# Tuning a nanobody against a plasmid stabilization protein

A phenylalanine sits in a helix just past the first strand of our target, a plasmid stabilization protein from Bacteroidota. Around it lies a site made of that strand, two helices and nearby loops. The binder is a 119-residue nanobody whose three variable loops are called CDR1, CDR2 and CDR3. Every structure here comes from a model, and every effect on binding is predicted from those structures, not measured.

Target sequence: MQIEVYSSFVRDSKKLPATIKVDIAEAISLMQTAKTFSDIPRVKAMQGGKKAKNAYRMRIADYRICFFFRNENIELVRVLPRKEVYKVFP

Starting nanobody: QVQLVESGGGLVQAGGSLRLSCTASGRTVDFPAMAWFRQAPGKEREFLATVFVFDNETYYMDSVKGRFTISRDKGKNTVYLQMDSLKPEDTAVYYCTALAINVKRGAYWGQGTQVTVSS

Predicted starting complex, target first:
């Protein structure tokens, strides 16, 4: 799969504990090597109607990788604590 | 456009060492992470190691931890993979990849360099 990384994702990643950064690196590698979107584990669609169209989250312990999937591309937008996701994403 | 070019592959005897290089050429962009993957014949592409640019932290899969070392040149868009204590099962095409900030086309991949480890 092709991946675009937003500057906001990089900024979020800098603040994470080292163990979560390892899990993020593995998650990105899973997304890069996945043949289809359904092969990516621990993904759920965001709820919220039209605003949440193509918006997804991937579970990483107490954090979520927040991304769009559109035009066969993954767009990494945020990585946030679970309880903060719906406050800011999408 | 950005291109990634891998080099340093070749034939080596078991127990030997190789140093792979990957250089991004063309338009300069920020890469928050650069990584190495490999693909053996008939197998899926396997993640090996990554380095994060912002703190120069490195992460390895258990299969290569202690034998392979990822590093990068801070002044250049170049990442290295030092491979020591090579085994025949390390035989594969080795690919580098770079994730770019705010690039519509996603991650960049090299064309790969062949590493062959003989008994």
């Amino acid at each position: 799969m092709q991946i675009e990384v937003y500057s906001s994702f990089v900024r979020d990643s800098k603040k994470l504990p080292a163990t979560i950064k390892v899990d993020i690196a593995e998650a990105i590698s899973l997304m890069q090597t996945a043949k289809t979107f359904s092969d990516i584990p621990r993904v759920k669609a965001m709820q919220g109607g039209k605003k949440a169209k193509n918006a997804y989250r991937m579970r990483i312990a107490d954090y979520r990788i927040c991304f769009f999937f559109r035009n066969e591309n993954i767009e990494l937008v945020r990585v946030l604590p679970r309880k903060e996701v719906y406050k800011v994403f999408p | 456009q950005v291109q990634l070019v891998e080099s340093g592959g070749g034939l080596v005897q078991a127990g030997g060492s190789l140093r792979l290089s990957c250089t991004a050429s063309g338009r300069t962009v920020d890469f928050p992470a650069m990584a190495w993957f490999r693909q053996a014949p008939g197998k899926e592409r396997e993640f090996l190691a990554t380095v994060f640019v912002f703190d120069n932290e490195t992460y390895y899969m258990d299969s290569v931890k202690g034998r392979f070392t990822i590093s990068r040149d801070k002044g250049k868009n170049t990442v290295y993979l030092q491979m020591d204590s090579l085994k025949p099962e390390d035989t594969a095409v080795y690919y580098c990849t770079a994730l770019a900030i705010n690039v519509k086309r996603g991650a960049y991949w090299g064309q790969g360099t062949q590493v062959t480890v003989s008994s």

Residues are numbered sequentially along each chain, without an antibody numbering scheme. Each design adds one mutation to the reference, meaning the best design so far. The first reference is the starting nanobody, which the model cannot place reliably on the target.

1. With serine in place of Ile101 in CDR3, the design scores below the reference. A branched hydrocarbon gives way to a small polar side chain, but neither version docks convincingly, so no particular contact can be blamed.

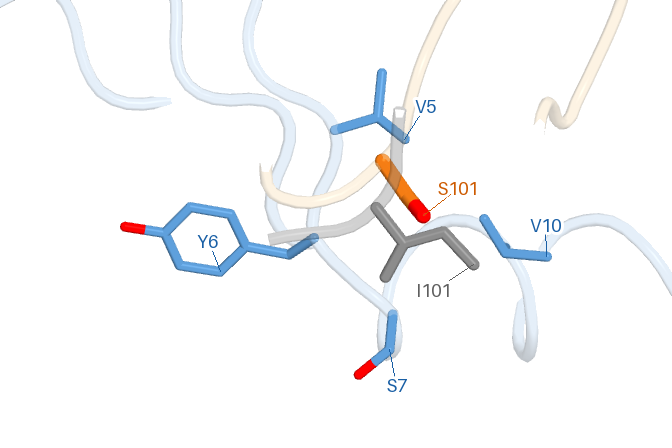
Serine in place of Ile101 near target Val5, Tyr6, Ser7 and Val10, with the old side chain gray, the new one orange and target residues blue. Each close-up shows one of several predicted models, with close polar atoms joined by dashes; only those that persist from model to model count as bonds in the text.

2. Arginine in place of Gly106, also in CDR3, is expected to give a weaker binder. It adds bulk and charge while restricting a flexible backbone. The placement remains uncertain, leaving the cause open.

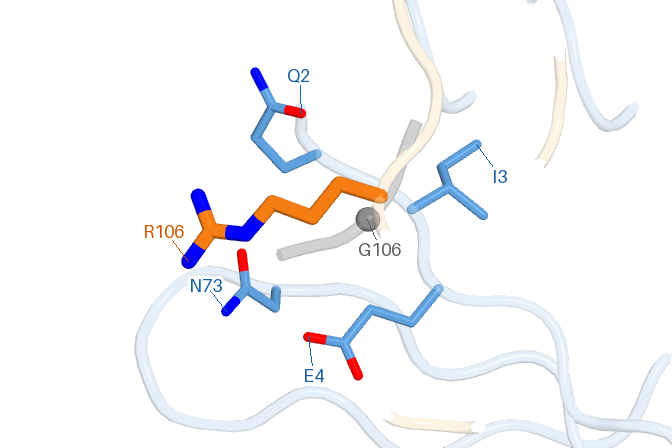
Arginine in place of Gly106, with target Gln2, Ile3, Glu4 and Asn73.

3. Glutamine in place of Phe52 in CDR2 scores far above the reference. The nanobody now settles into a credible pose, although the glutamine makes no consistent contact with the target. Perhaps the bulky ring was obstructing that arrangement. This design becomes the reference.

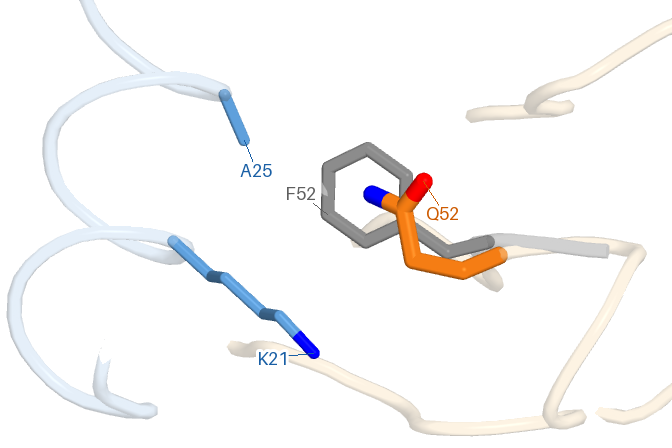
Glutamine in place of Phe52, with target Lys21 and Ala25.

4. Putting glutamine in place of Tyr59 in CDR2 is expected to make a much weaker binder. The tyrosine rests against Lys21 and Val22 on a target helix, while the mutant has no dependable pose. Disturbing that packing may contribute, but the contacts cannot establish why the drop is so large.

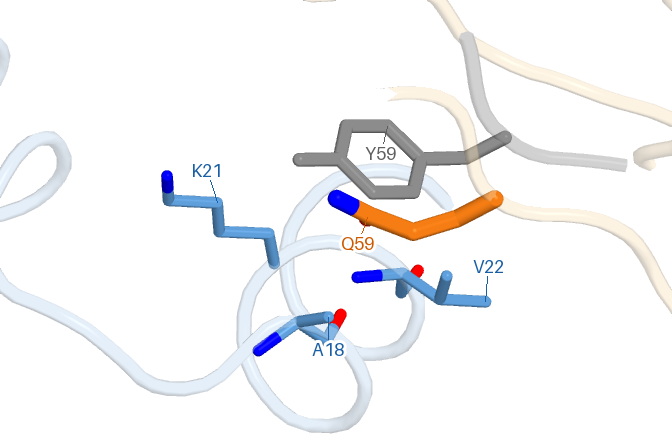
Glutamine in place of Tyr59, with target Ala18, Lys21 and Val22.

5. Tryptophan in place of Leu99 in CDR3 scores far below the reference. Leucine fits against target Val5 and Gln32, bridging strand and helix, and with tryptophan the pose becomes unreliable. The double ring is probably too large for this space.

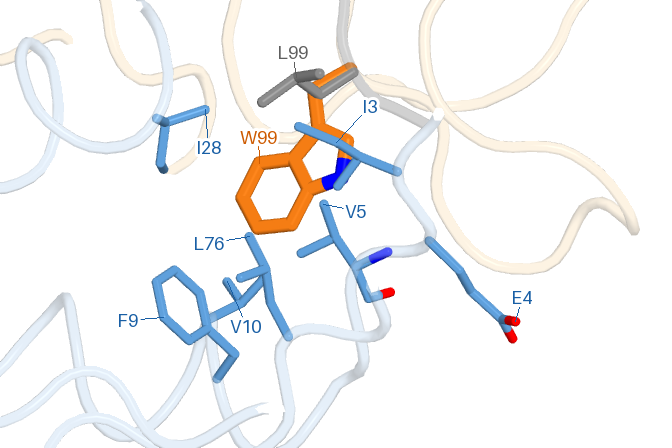
Tryptophan in place of Leu99, laid onto the earlier design's pose, with target Ile3, Glu4, Val5, Phe9, Val10, Ile28 and Leu76.

6. Valine in place of Ile101 scores level with the reference. Isoleucine touches target Ser7 and Val10, while the shorter valine reaches only Ser7. Elsewhere, binder Ala107 gains packing on target Ile3, which may offset the loss. We keep isoleucine.

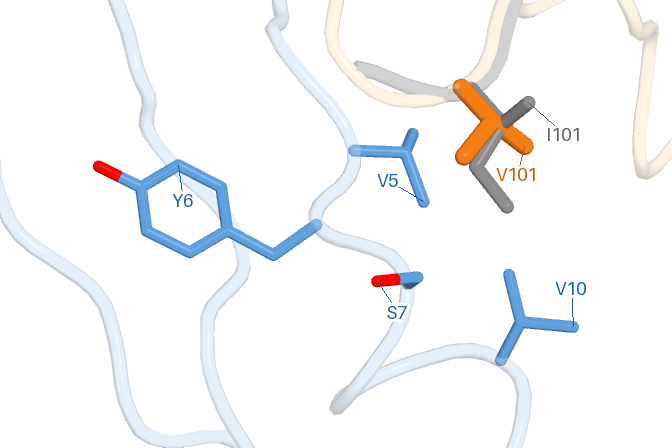
Valine in place of Ile101, with target Val5, Tyr6, Ser7 and Val10.

7. With proline in place of Lys104 in CDR3, the design is expected to be a stronger binder. Lysine only grazes target Glu4 and Asn73, forming no salt bridge despite the nearby acid, whereas proline packs against Glu4. The benefit may come from shedding a long, charged side chain that has no good partner. Proline carries forward into the new reference.

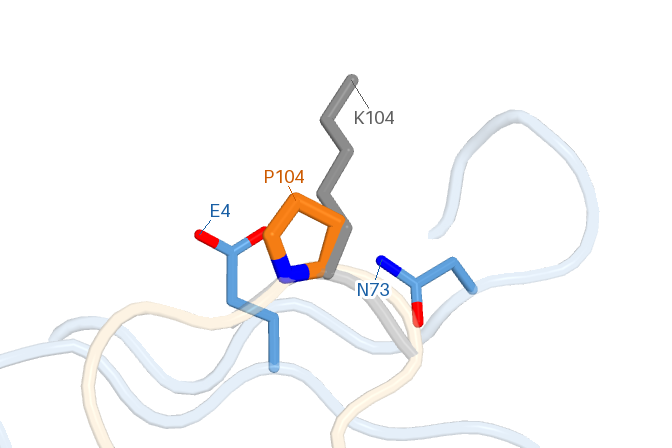
Proline in place of Lys104, with target Glu4 and Asn73.

8. Leucine in place of Arg105 in CDR3 scores far below the reference. Arginine lies against target Gln2 and Asn73 and hydrogen-bonds to the backbone of Asn71. Leucine keeps none of this and instead makes a backbone hydrogen bond with target Ile3. Binder Gly106 loses its own backbone bond to Ile3, binder Asn102 loses its bond to the target's Ser7 backbone, and binder Leu99 trades target Gln32 for Ile28. The arginine appears to hold the whole loop in register.

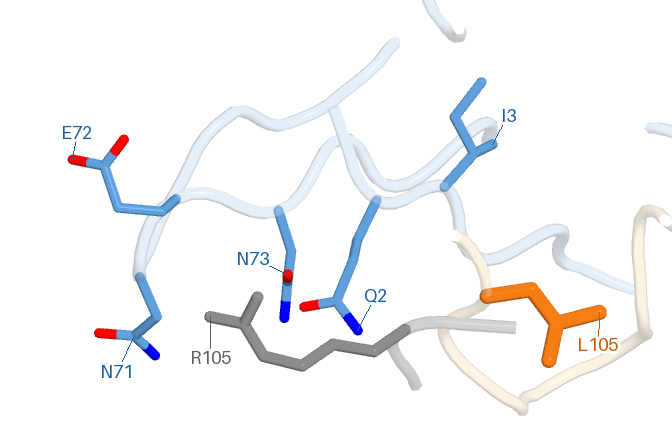
Leucine in place of Arg105, with target Gln2, Ile3, Asn71, Glu72 and Asn73.

9. Tyrosine in place of Pro32 in CDR1 is expected to yield a much stronger binder. Proline touches only target Val10. Tyrosine packs against Val5, Phe9, Val10, Ser13 and Ile28 and hydrogen-bonds to Ser13, a natural fit for a ring with a polar tip in a mostly greasy pocket. Nearby, binder Thr97 gains a hydrogen bond to target Gln32, binder Leu99 shifts from target Val5 to Ile3, and binder Ile101 lets go of target Ser7. Filling the pocket probably explains the gain, and this design takes over as the reference.

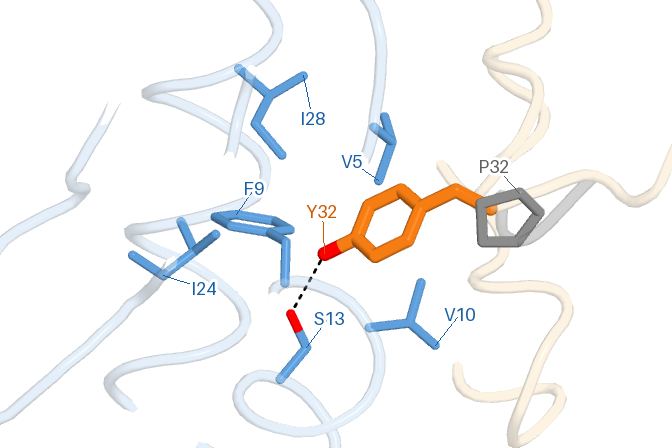
Tyrosine in place of Pro32, with target Val5, Phe9, Val10, Ser13, Ile24 and Ile28.

10. Asparagine in place of Glu57 in CDR2 leaves the score essentially unchanged. Glutamate forms a salt bridge with target Lys21, which the neutral asparagine merely brushes. That charge pair seems to add little, perhaps because water competes for it. Glutamate stays.

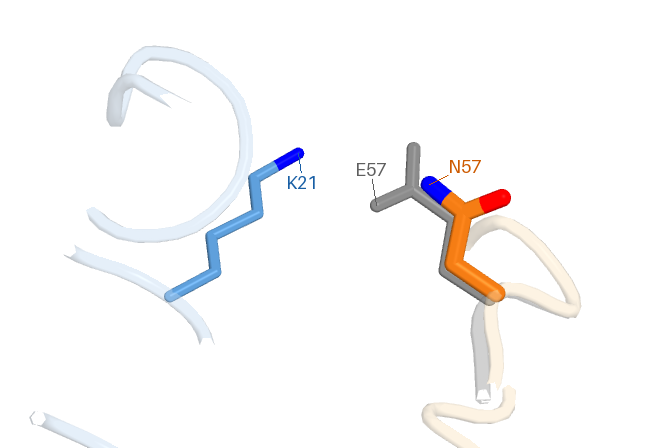
Asparagine in place of Glu57, with target Lys21.

11. Tyrosine in place of Pro104 scores on a par with the reference. Packing moves from target Glu4 to Asn73, which binder Arg105 now also leans on. Proline is retained, though its rigidity does not appear essential.

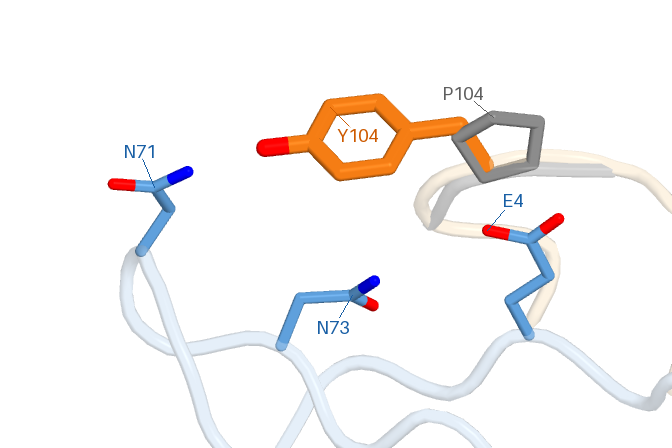
Tyrosine in place of Pro104, with target Glu4, Asn71 and Asn73.

12. With proline in place of Val103 in CDR3, we expect a much weaker binder. Valine only skims target Ile3 and Glu4, and proline has no lasting contact. Binder Ile101 regains target Ser7, but farther away binder Phe47 loses target Ala25 and Glu26, and binder Glu57 loses its salt bridge to Lys21. Proline may bend the loop enough to tilt the whole nanobody.

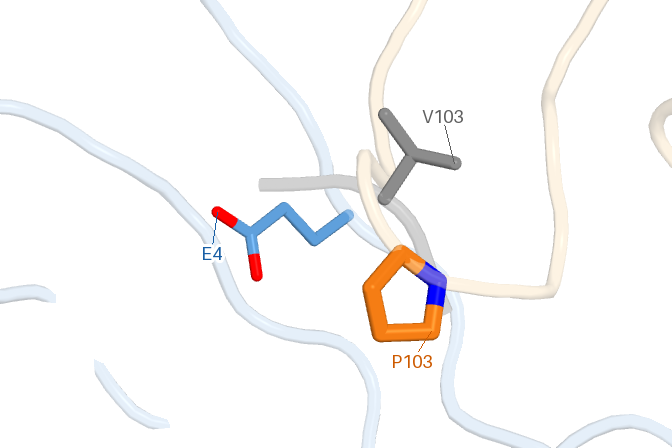
Proline in place of Val103, with target Glu4.

13. Phenylalanine in place of Tyr59 scores about the same as the reference. Both rings sit against target Lys21 and Val22, suggesting that the hydroxyl contributes little. The reference keeps its tyrosine.

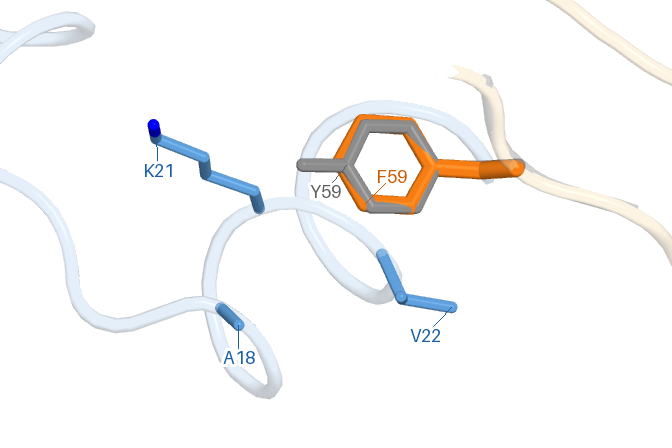
Phenylalanine in place of Tyr59, with target Ala18, Lys21 and Val22.

14. Isoleucine in place of Pro104 makes no real difference to predicted binding. It gives up proline's packing on target Glu4 and only lightly touches Glu4 and Asn73. Quite different uncharged residues work equally well here, which fits the idea that losing lysine was what mattered. Proline remains.

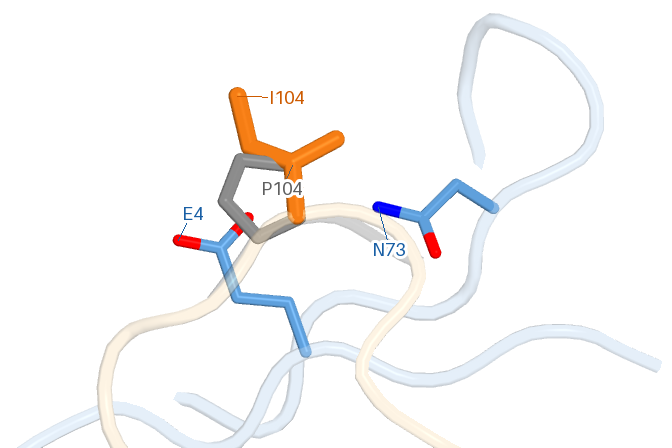
Isoleucine in place of Pro104, with target Glu4 and Asn73.

15. Valine in place of Ile101, now in a reference carrying Pro104 and Tyr32, scores neither above nor below it. Both side chains pack on target Val10, so isoleucine's extra carbon seems dispensable. The mutation is not adopted.

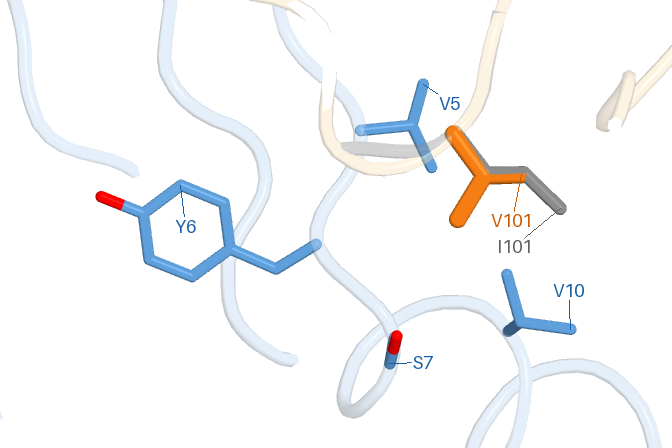
Valine in place of Ile101, with target Val5, Tyr6, Ser7 and Val10.

16. With valine in place of Thr50 in CDR2, predicted binding holds steady. These similarly shaped residues both just reach target Ala25, and binder Arg105 picks up packing on target Asn73. So marginal a contact seems indifferent to polarity, and threonine stays.

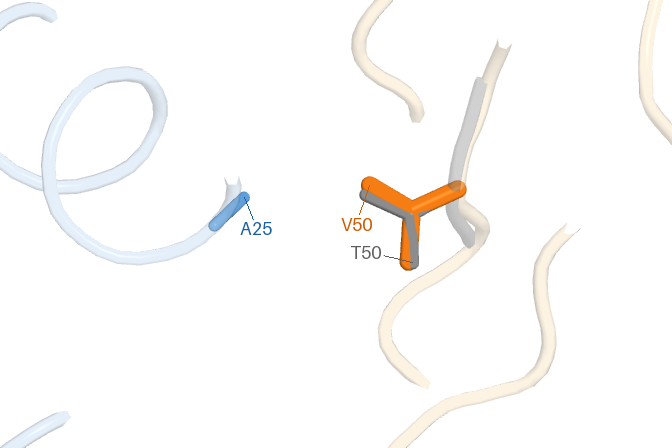
Valine in place of Thr50, with target Ala25.

17. Glycine in place of Gln52 roughly ties with the reference. Glutamine's faint contact with target Lys21 disappears, while binder Arg105 again settles against target Asn73. Since having no side chain does just as well, the earlier gain here probably came from removing phenylalanine. Glutamine is kept.

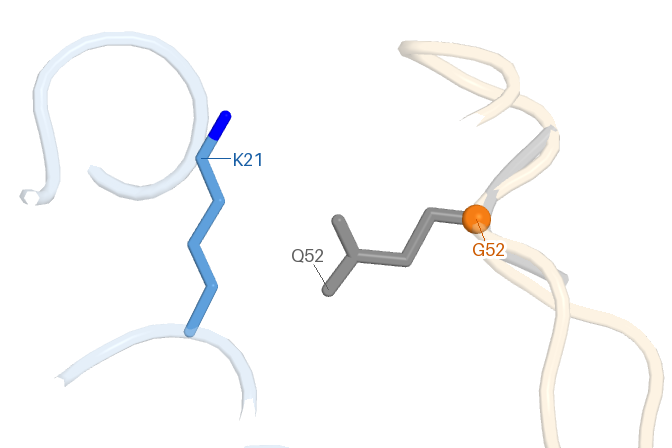
Glycine in place of Gln52, with target Lys21.

18. Asparagine in place of Tyr59 also scores level with the reference. It keeps tyrosine's packing on target Val22 but not on Lys21, where binder Glu57 now packs instead. A ring is therefore not required in this setting, and the contacts do not explain why the similar glutamine fared so badly. One possibility is that the earlier reference, lacking Pro104 and Tyr32, was easier to dislodge. Tyrosine stays.

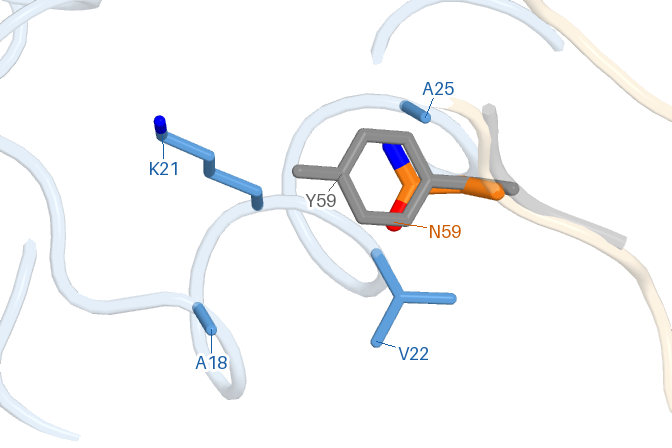
Asparagine in place of Tyr59, with target Ala18, Lys21, Val22 and Ala25.

The best design overall is design 9, which combines glutamine in place of Phe52, proline in place of Lys104 and tyrosine in place of Pro32. It has a confidently modelled interface and is expected to be a much stronger binder than the starting nanobody.

Final nanobody: QVQLVESGGGLVQAGGSLRLSCTASGRTVDFYAMAWFRQAPGKEREFLATVQVFDNETYYMDSVKGRFTISRDKGKNTVYLQMDSLKPEDTAVYYCTALAINVPRGAYWGQGTQVTVSS

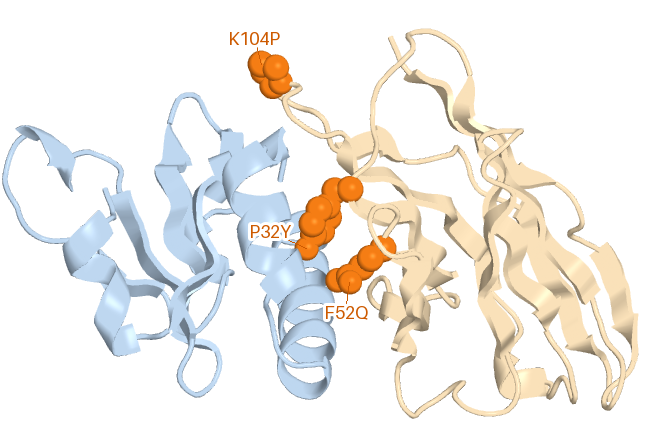
The final complex, with the target pale blue, the binder pale orange and the side chains that differ from the start as orange spheres.

So what does this target want? The predictions favor tyrosine at binder position 32, filling the pocket around target Phe9 and hydrogen-bonding to Ser13. They also favor a CDR3 that follows the target's first strand, with binder Asn102, Gly106 and Ala107 making backbone bonds to target Val5 and Ile3. Arginine at 105 appears to anchor that loop near target Asn71, while leucine suits 99 and isoleucine or valine suits 101.

On the target helix running from Lys21 to Thr33, the model places the binder's framework aromatics Phe37, Phe47 and Trp109, with Asp55 and Glu57 pairing with Lys21. Binder Phe54 covers target Val10, Ser13 and Lys14. Of these, only Glu57 is tested, and its charge looks optional.

The predictions leave some freedom, accepting glutamine or glycine at binder position 52, proline, tyrosine or isoleucine at 104, and tyrosine, phenylalanine or asparagine at 59. They most strongly disfavor phenylalanine at 52, tryptophan at 99, proline at 103, leucine at 105 and, in the one setting tried, glutamine at 59. Lysine at 104 is also disfavored, as are serine at 101 and arginine at 106, though those last two are judged without a reliable pose.